# A nanobody against the strand face of Coenzyme PQQ synthesis D

A cysteine sits in the middle of this site, on a β-strand whose backbone is open to hydrogen bonding, with hydrophobic side chains beside it. The target is Coenzyme PQQ synthesis D from Gloeothece, or possibly one domain of it, and the binder is a nanobody.

Target sequence: MLFKFRSDIKLYKFEDLGIVLDETKETCYILNQTATWLLSMMSEFVTLEDLSTLAKQKYQTETKDNIFFEIQEIMRYLSERNIIEVKFCGD

Starting nanobody: QVQLVESGGGVVQTGDSLMLSCTVSGHISNILLMGWFRQTPRKQREFVAAIIVLVGVTIYGNSVKGRFTVSRDNAKNMVYLRMNSLKPEDTAVYFCAVGEMTGEMKIQSPGYNYWGQGTQVTVSS

Predicted starting complex, target first:
């Protein structure tokens, strides 16, 4: 699967927080620092493995299991709210 | 305790301008949204305008877009609604509202955490 931030909604950054405004749902979402960074890495279609590799490089001294688990929870959160596009690859 | 007090309502003529203000007293440590809703006796509470306080982004209901402006004064803990080119259809009780910082917030839904008592605006033809 490939993931990308929706091009029709906006991300606003304030210090370490992100605010996503989805006008089609009339909803705003507050994102923590890790989620904001991940969303910024999805300007093009990427795999979960690509994101995990980028996260290891950014958080180089942290435990792998902690960062992988956090990424999975963030991706589930973003997907459930349709903040990211999902595309099947290998067709 | 948290209190929101609206002021600036009154009776005006079609085409007039009016500015409403809302003073927030008490302590709210996690404000995300400050906004305005309005209600007539026969209708549900309608979204008017809001500001996302951390980033200063404003959102307007379709019926007021281009005529109304929401703004705030951080130093005085106040939010304003400047209403231009008023029409009889704008006649309503106007309510100030504050939404707390949570994981997500429906900006145009009347699910805000704190509400004022409202101020009457009447636009004569």
């Amino acid at each position: 699967m490939l993931f990308k931030f929706r091009s029709d909604i906006k991300l606003y950054k304030f210090e370490d927080l992100g605010i996503v405004l989805d006008e089609t749902k009339e909803t705003c979402y507050i994102l923590n620092q890790t989620a904001t960074w991940l969303l910024s890495m999805m300007s093009e279609f990427v795999t979960l493995e690509d994101l995990s590799t980028l996260a290891k490089q950014k958080y180089q001294t942290e435990t792998k299991d902690n960062i992988f688990f956090e990424i999975q929870e963030i991706m589930r959160y973003l997907s459930e709210r349709n903040i990211i596009e999902v595309k099947f690859c290998g067709d | 305790q948290v209190q929101l007090v609206e002021s600036g309502g009154g009776v005006v003529q079609t085409g007039d301008s009016l500015m409403l203000s809302c003073t927030v007293s008490g302590h709210i440590s996690n404000i995300l949204l400050m906004g305005w809703f309005r209600q007539t006796p026969r209708k549900q509470r309608e979204f008017v305008a809001a500001i996302i306080v951390l980033v200063g982004v404003t959102i307007y209901g379709n019926s007021v877009k281009g005529r109304f402006t929401v703004s705030r004064d951080n130093a005085k803990n106040m939010v304003y609604l400047r209403m231009n080119s008023l029409k009889p259809e704008d006649t309503a009780v106007y309510f100030c509202a504050v939404g707390e910082m949570t994981g997500e917030m429906k900006i145009q839904s009347p699910g805000y955490n704190y509400w004022g008592q409202g101020t009457q605006v009447t636009v004569s033809s």

Numbering runs sequentially along each chain and follows no antibody scheme. All structures and binding effects here are computed, not measured.

In the starting model, the binder's CDR3 loop runs along the target strand, with Gly103, Met105 and Ile107 making backbone hydrogen bonds to target Ile30, Cys28 and Glu26, respectively. Binder Glu104 lies against target Tyr29 and forms a salt bridge with target Arg81. CDR2 covers target Tyr12, Phe14 and Ile19. Each mutant is made from the running best and compared with it.

## The strand around target Cys28

L32F changes a CDR1 leucine that rests on target Cys28 and Ile30. The predicted consequence is preserved binding. The phenylalanine keeps those contacts and also reaches target Ile19, but the extra reach brings no clear benefit, so the starting design remains the running best.

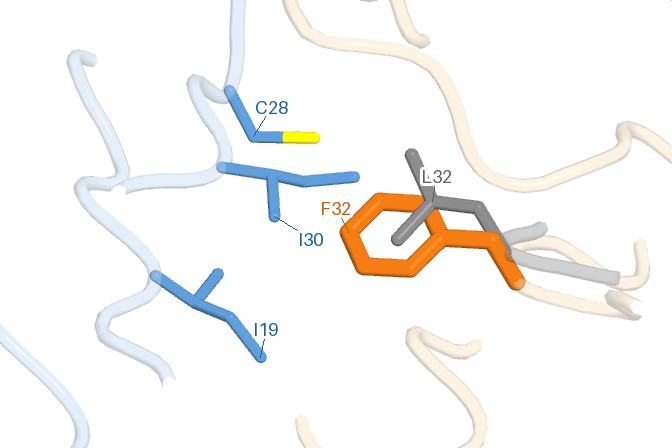
L32F beside target Ile19, Cys28 and Ile30, with the old side chain in gray, the new one in orange and target residues in blue. In every panel, a dashed line is a polar contact in that particular model; a bond that most other predictions lack is treated as absent in the text.

Mutant K106H replaces a CDR3 lysine that only grazes target Lys25, Glu26 and Thr27. Modelled binding is about the same. The histidine lies against target Thr27 and hydrogen-bonds to it, while binder Ile52 picks up target Leu21. One polar side chain seems able to stand in for another here, and the lysine stays.

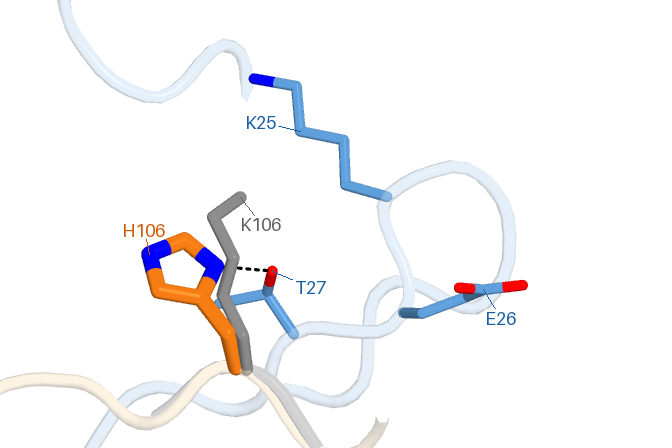
K106H with target Lys25, Glu26 and Thr27.

V57M/G103F alters a CDR2 valine touching target Tyr12 and the CDR3 glycine bonded to the backbone of target Ile30. Checked in silico, it looks like a downgrade. The mutant cannot be placed reliably on the target, so contacts do not show which substitution is responsible.

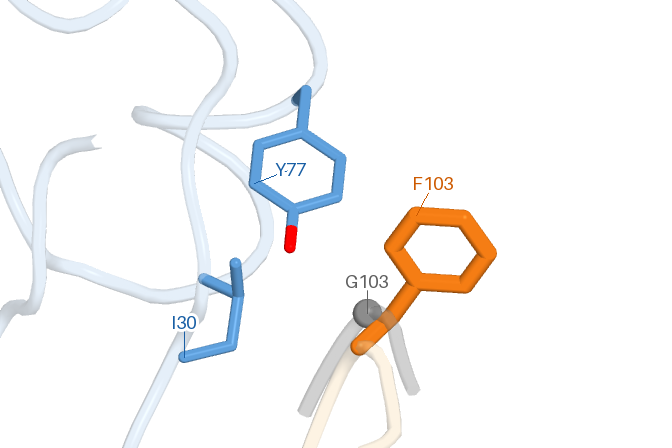
G103F near target Ile30 and Tyr77.

L32D/M101F changes the leucine on target Cys28 and Ile30, along with a CDR3 methionine that also meets Ile30. With both installed, the nanobody is expected to be an inferior binder. Its position on the target is uncertain. A charge beside nonpolar side chains could be costly, as could a rigid ring in place of flexible methionine, but the effects are not separated.

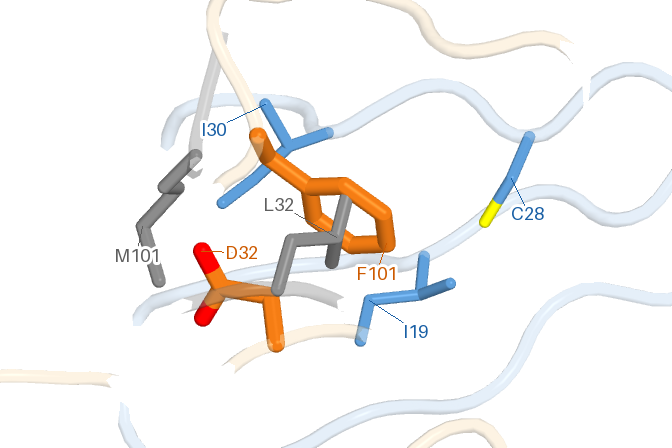
M101F and L32D around target Ile19, Cys28 and Ile30.

L32I/V57W/K106L replaces the same leucine, the valine on target Tyr12 and the lysine skimming target Lys25 through Thr27. The computed consequence is greatly weakened binding. No dependable complex emerges, leaving the cause unresolved among new branching, added bulk and lost charge. The starting design is still the running best.

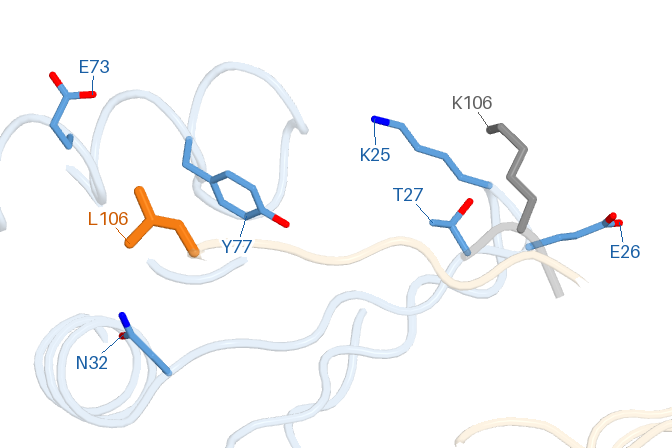
K106L laid onto the earlier design's pose, near target Lys25, Glu26 and Thr27.

## Target Leu21 and Glu26

Mutant I107Y replaces the CDR3 isoleucine that contacts target Thr27 and Cys28 and bonds to the backbone of target Glu26. Predicted binding is greatly enhanced, and this becomes the running best. The tyrosine keeps the backbone bond and spreads over target Leu21, Glu26 and Thr27, leaving Cys28. Binder Ile59 now meets target Leu21 too, and binder Gln108 gains a hydrogen bond to target Glu26. A broad ring with a polar tip probably suits this border between hydrophobic and acidic surface.

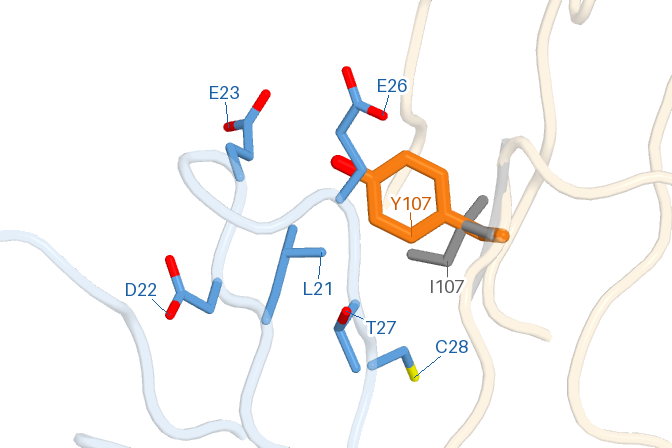
I107Y among target Leu21, Asp22, Glu23, Glu26, Thr27 and Cys28.

I59V/M105I/Y107F shortens the CDR2 isoleucine on target Leu21, swaps the methionine backbone-paired with target Cys28, and removes the new tyrosine's hydroxyl. In silico, it looks like a large downgrade. Yet the backbone bonds and Leu21 contacts persist, Phe107 adds target Cys28, and binder Lys65 forms a salt bridge with target Glu23. The contacts do not explain the loss, though the missing hydroxyl is one candidate.

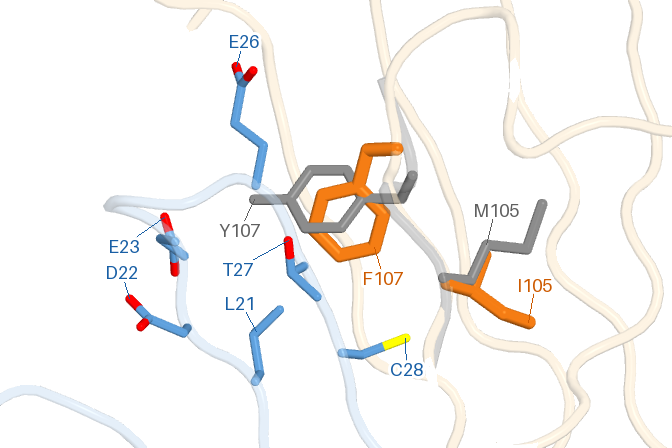
Y107F and M105I with target Leu21, Glu23, Glu26 and Cys28.

Q108F replaces the CDR3 glutamine that leans on target Glu26 and hydrogen-bonds to it. With it installed, the nanobody is predicted to be a far inferior binder. The model finds no trustworthy arrangement. A plausible reason is that a bulky nonpolar ring offers the glutamate no hydrogen-bond donor.

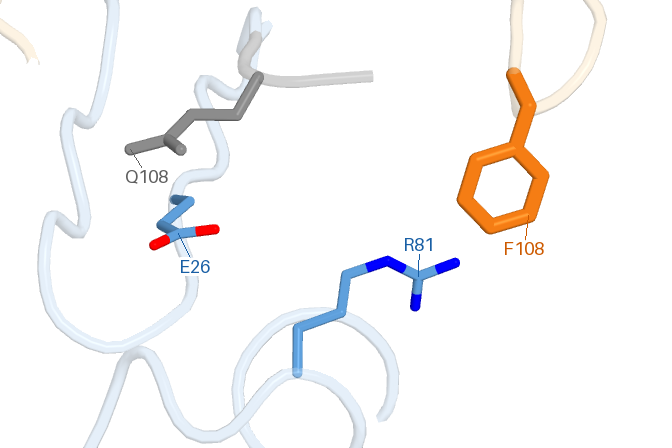
Q108F laid onto the earlier design's pose, with target Glu26 and Arg81.

L32E/I59T makes two hydrophobic binder residues polar: the leucine on target Cys28 and Ile30, and the isoleucine on target Leu21. The predicted consequence is preserved binding, and the I107Y design remains the running best. Glu32 makes no lasting contact, and binder Gln108 loses its bond to target Glu26. Thr59 holds target Leu21 and adds a hydrogen bond to target Glu23, so gains and losses may cancel.

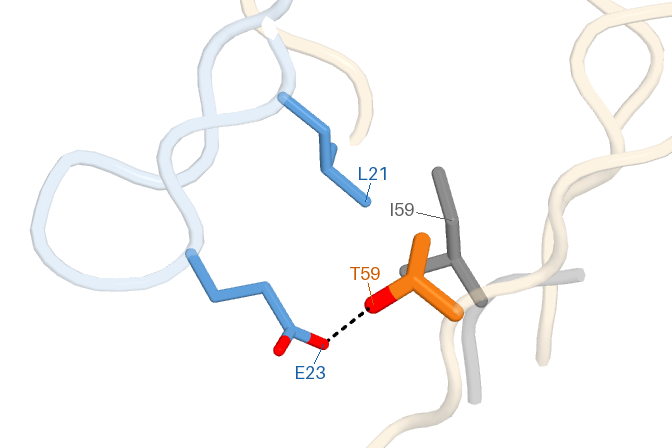
I59T beside target Leu21 and Glu23.

## CDR3 along the target strand

Mutant I52A/T102S/G103R changes a CDR2 isoleucine on target Ile19 and Leu21, a threonine that brushes target Ile30, and the glycine bonded to that residue's backbone. Computed binding is sharply diminished. The complex is too uncertain to read. Lost hydrophobic cover and crowding by the arginine are both possible causes.

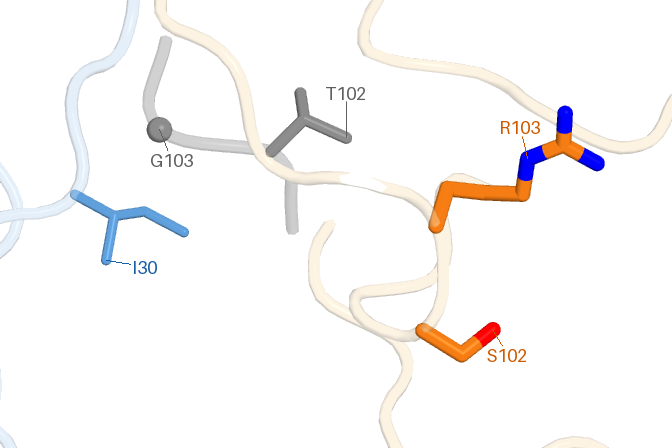
G103R and T102S laid onto the earlier design's pose, beside target Ile30.

K106A trims the lysine that makes only glancing contact with target Lys25, Glu26 and Thr27. Checked computationally, it looks like a large downgrade. No reliable placement is found, and the lysine's sparse contacts do not account for the drop. Since histidine is tolerated in the starting design, this position may need a sizeable polar side chain.

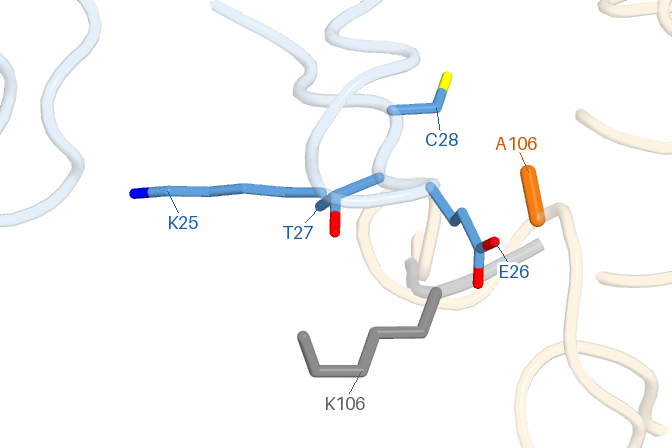
K106A laid onto the earlier design's pose, with target Lys25 through Cys28.

G103P/M105I changes the residues whose backbones pair with target Ile30 and Cys28. With these installed, the nanobody is expected to be a superior binder, and it becomes the running best. The backbone pairing holds, and the Ile105 side chain now touches target Cys28. Binder Lys106 gains hydrogen bonds to target Thr27 and the backbone of target Lys25. Proline and β-branched isoleucine both restrict the backbone and may preshape the loop, although neither can be credited alone.

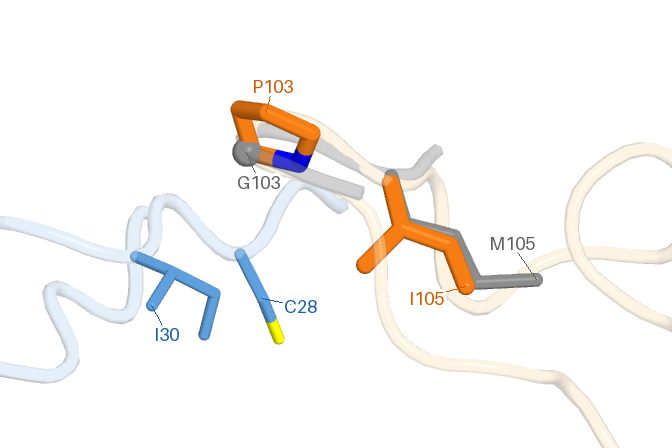
G103P and M105I along target Cys28 and Ile30.

Q108T shortens the glutamine that touches and hydrogen-bonds to target Glu26. The modelled consequence is strengthened binding, and the substitution is carried forward. Threonine keeps both interactions. Binder Met101 gains target Leu17, and binder Lys106 settles against target Glu26 while losing its bond to Lys25. Binder Ile52 and Ile105 lose contact with target Cys28. Threonine may supply the hydrogen bond with less flexibility to give up.

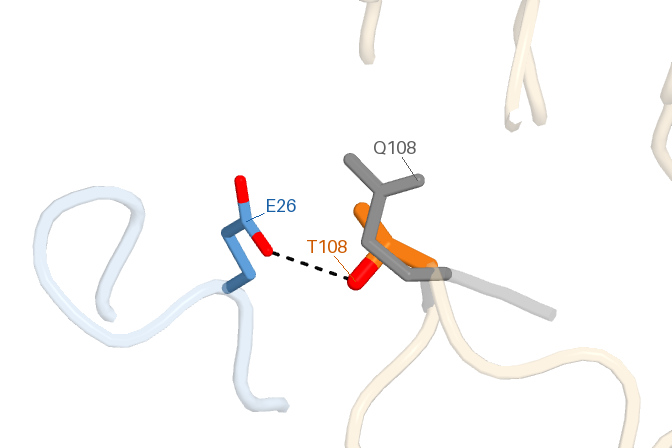
Q108T beside target Glu26.

## The hydrophobic patch around target Ile19

Mutant I52L/I105L/Y107H alters the isoleucine on target Ile19 and Leu21, the isoleucine paired with target Cys28, and the tyrosine over target Leu21, Glu26 and Thr27. Predicted binding is greatly diminished. The backbone bonds survive, but Leu52 keeps only target Ile19 and His107 only target Glu26. Uncovering target Leu21 is a likely contributor.

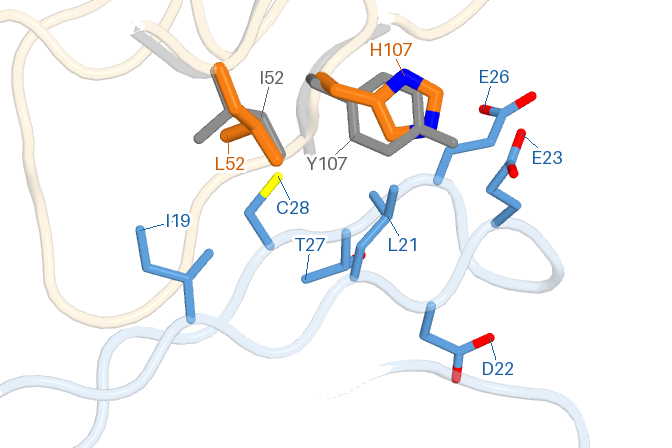
Y107H and I52L with target Ile19, Leu21, Glu26 and Thr27.

L32F/G99K/T102E changes the leucine now touching only target Ile30, a CDR3 glycine with no persistent target contact, and the threonine that skims Ile30. In silico, it looks like an upgrade, and it becomes the running best. Phe32 spans target Ile19, Cys28 and Ile30, while binder Ile52 loses target Leu21. Lys99 and Glu102 add no contacts. L32F alone is neutral in the starting design, so the gain may depend on the new charges or the altered CDR3.

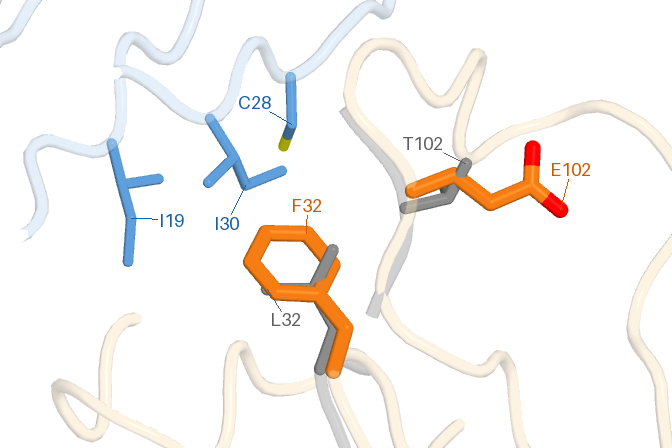
L32F and T102E near target Ile19, Cys28 and Ile30.

L54Y/I59M replaces the CDR2 leucine on target Phe14 and Ile19 and the isoleucine on target Leu21. With both installed, the nanobody is predicted to be an equivalent binder, and neither is kept. Tyr54 retains target Phe14 but loses Ile19, and Met59 still meets target Leu21. These positions appear to allow some variety in shape.

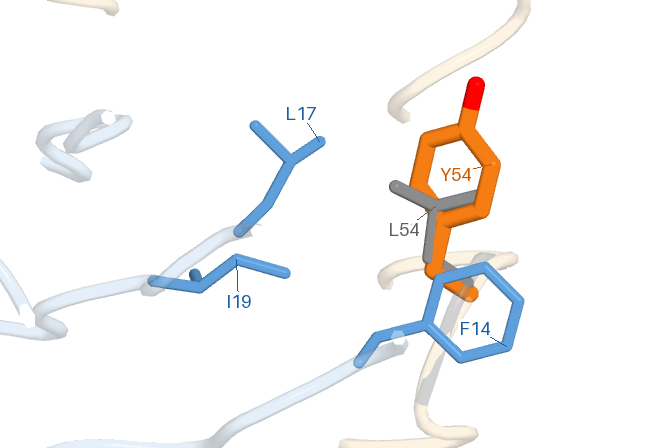
L54Y with target Phe14, Leu17 and Ile19.

## The whole interface

The overall best design carries L32F/G99K/T102E/G103P/M105I/I107Y/Q108T. It is predicted to bind far better than the starting nanobody, and its interface is modelled with confidence.

Final nanobody: QVQLVESGGGVVQTGDSLMLSCTVSGHISNIFLMGWFRQTPRKQREFVAAIIVLVGVTIYGNSVKGRFTVSRDNAKNMVYLRMNSLKPEDTAVYFCAVKEMEPEIKYTSPGYNYWGQGTQVTVSS

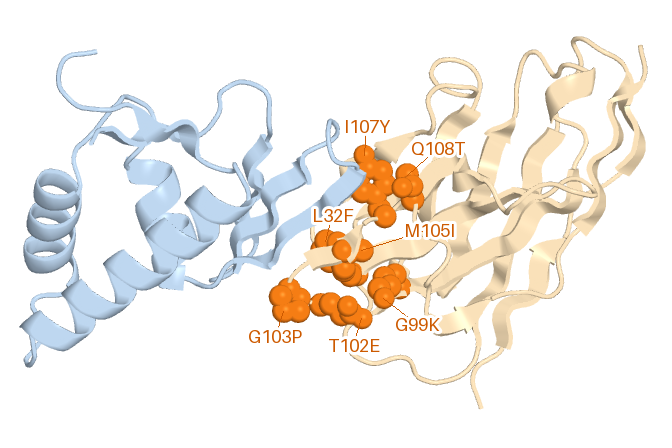
The final complex, with the target in pale blue, the binder in pale orange and side chains that differ from the start as orange spheres.

The predictions favor a CDR3 whose backbone at positions 103, 105 and 107 pairs with target Ile30, Cys28 and Glu26, with Pro103 and Ile105 preferred as a pair. The clearest gain comes from binder Tyr107, whose ring reaches target Leu21. On either side of it, the models favor a sizeable polar residue at 106 and a compact hydrogen-bonding one, threonine, at 108. Binder Glu104 still pairs with target Arg81, though it is never varied.

Beside the strand, the favored design covers target Tyr12, Phe14, Leu17, Ile19, Leu21 and Ile30 with hydrophobic side chains at binder positions 32, 52, 54, 55, 57, 59 and 101. Positions 32, 54 and 59 show some latitude.

The predictions argue most directly against alanine at binder position 106 and phenylalanine at 108. Bulky residues at 57 or 103, and replacements for Ile52 or Tyr107, also fare poorly, but only in mutants where other substitutions may share the blame.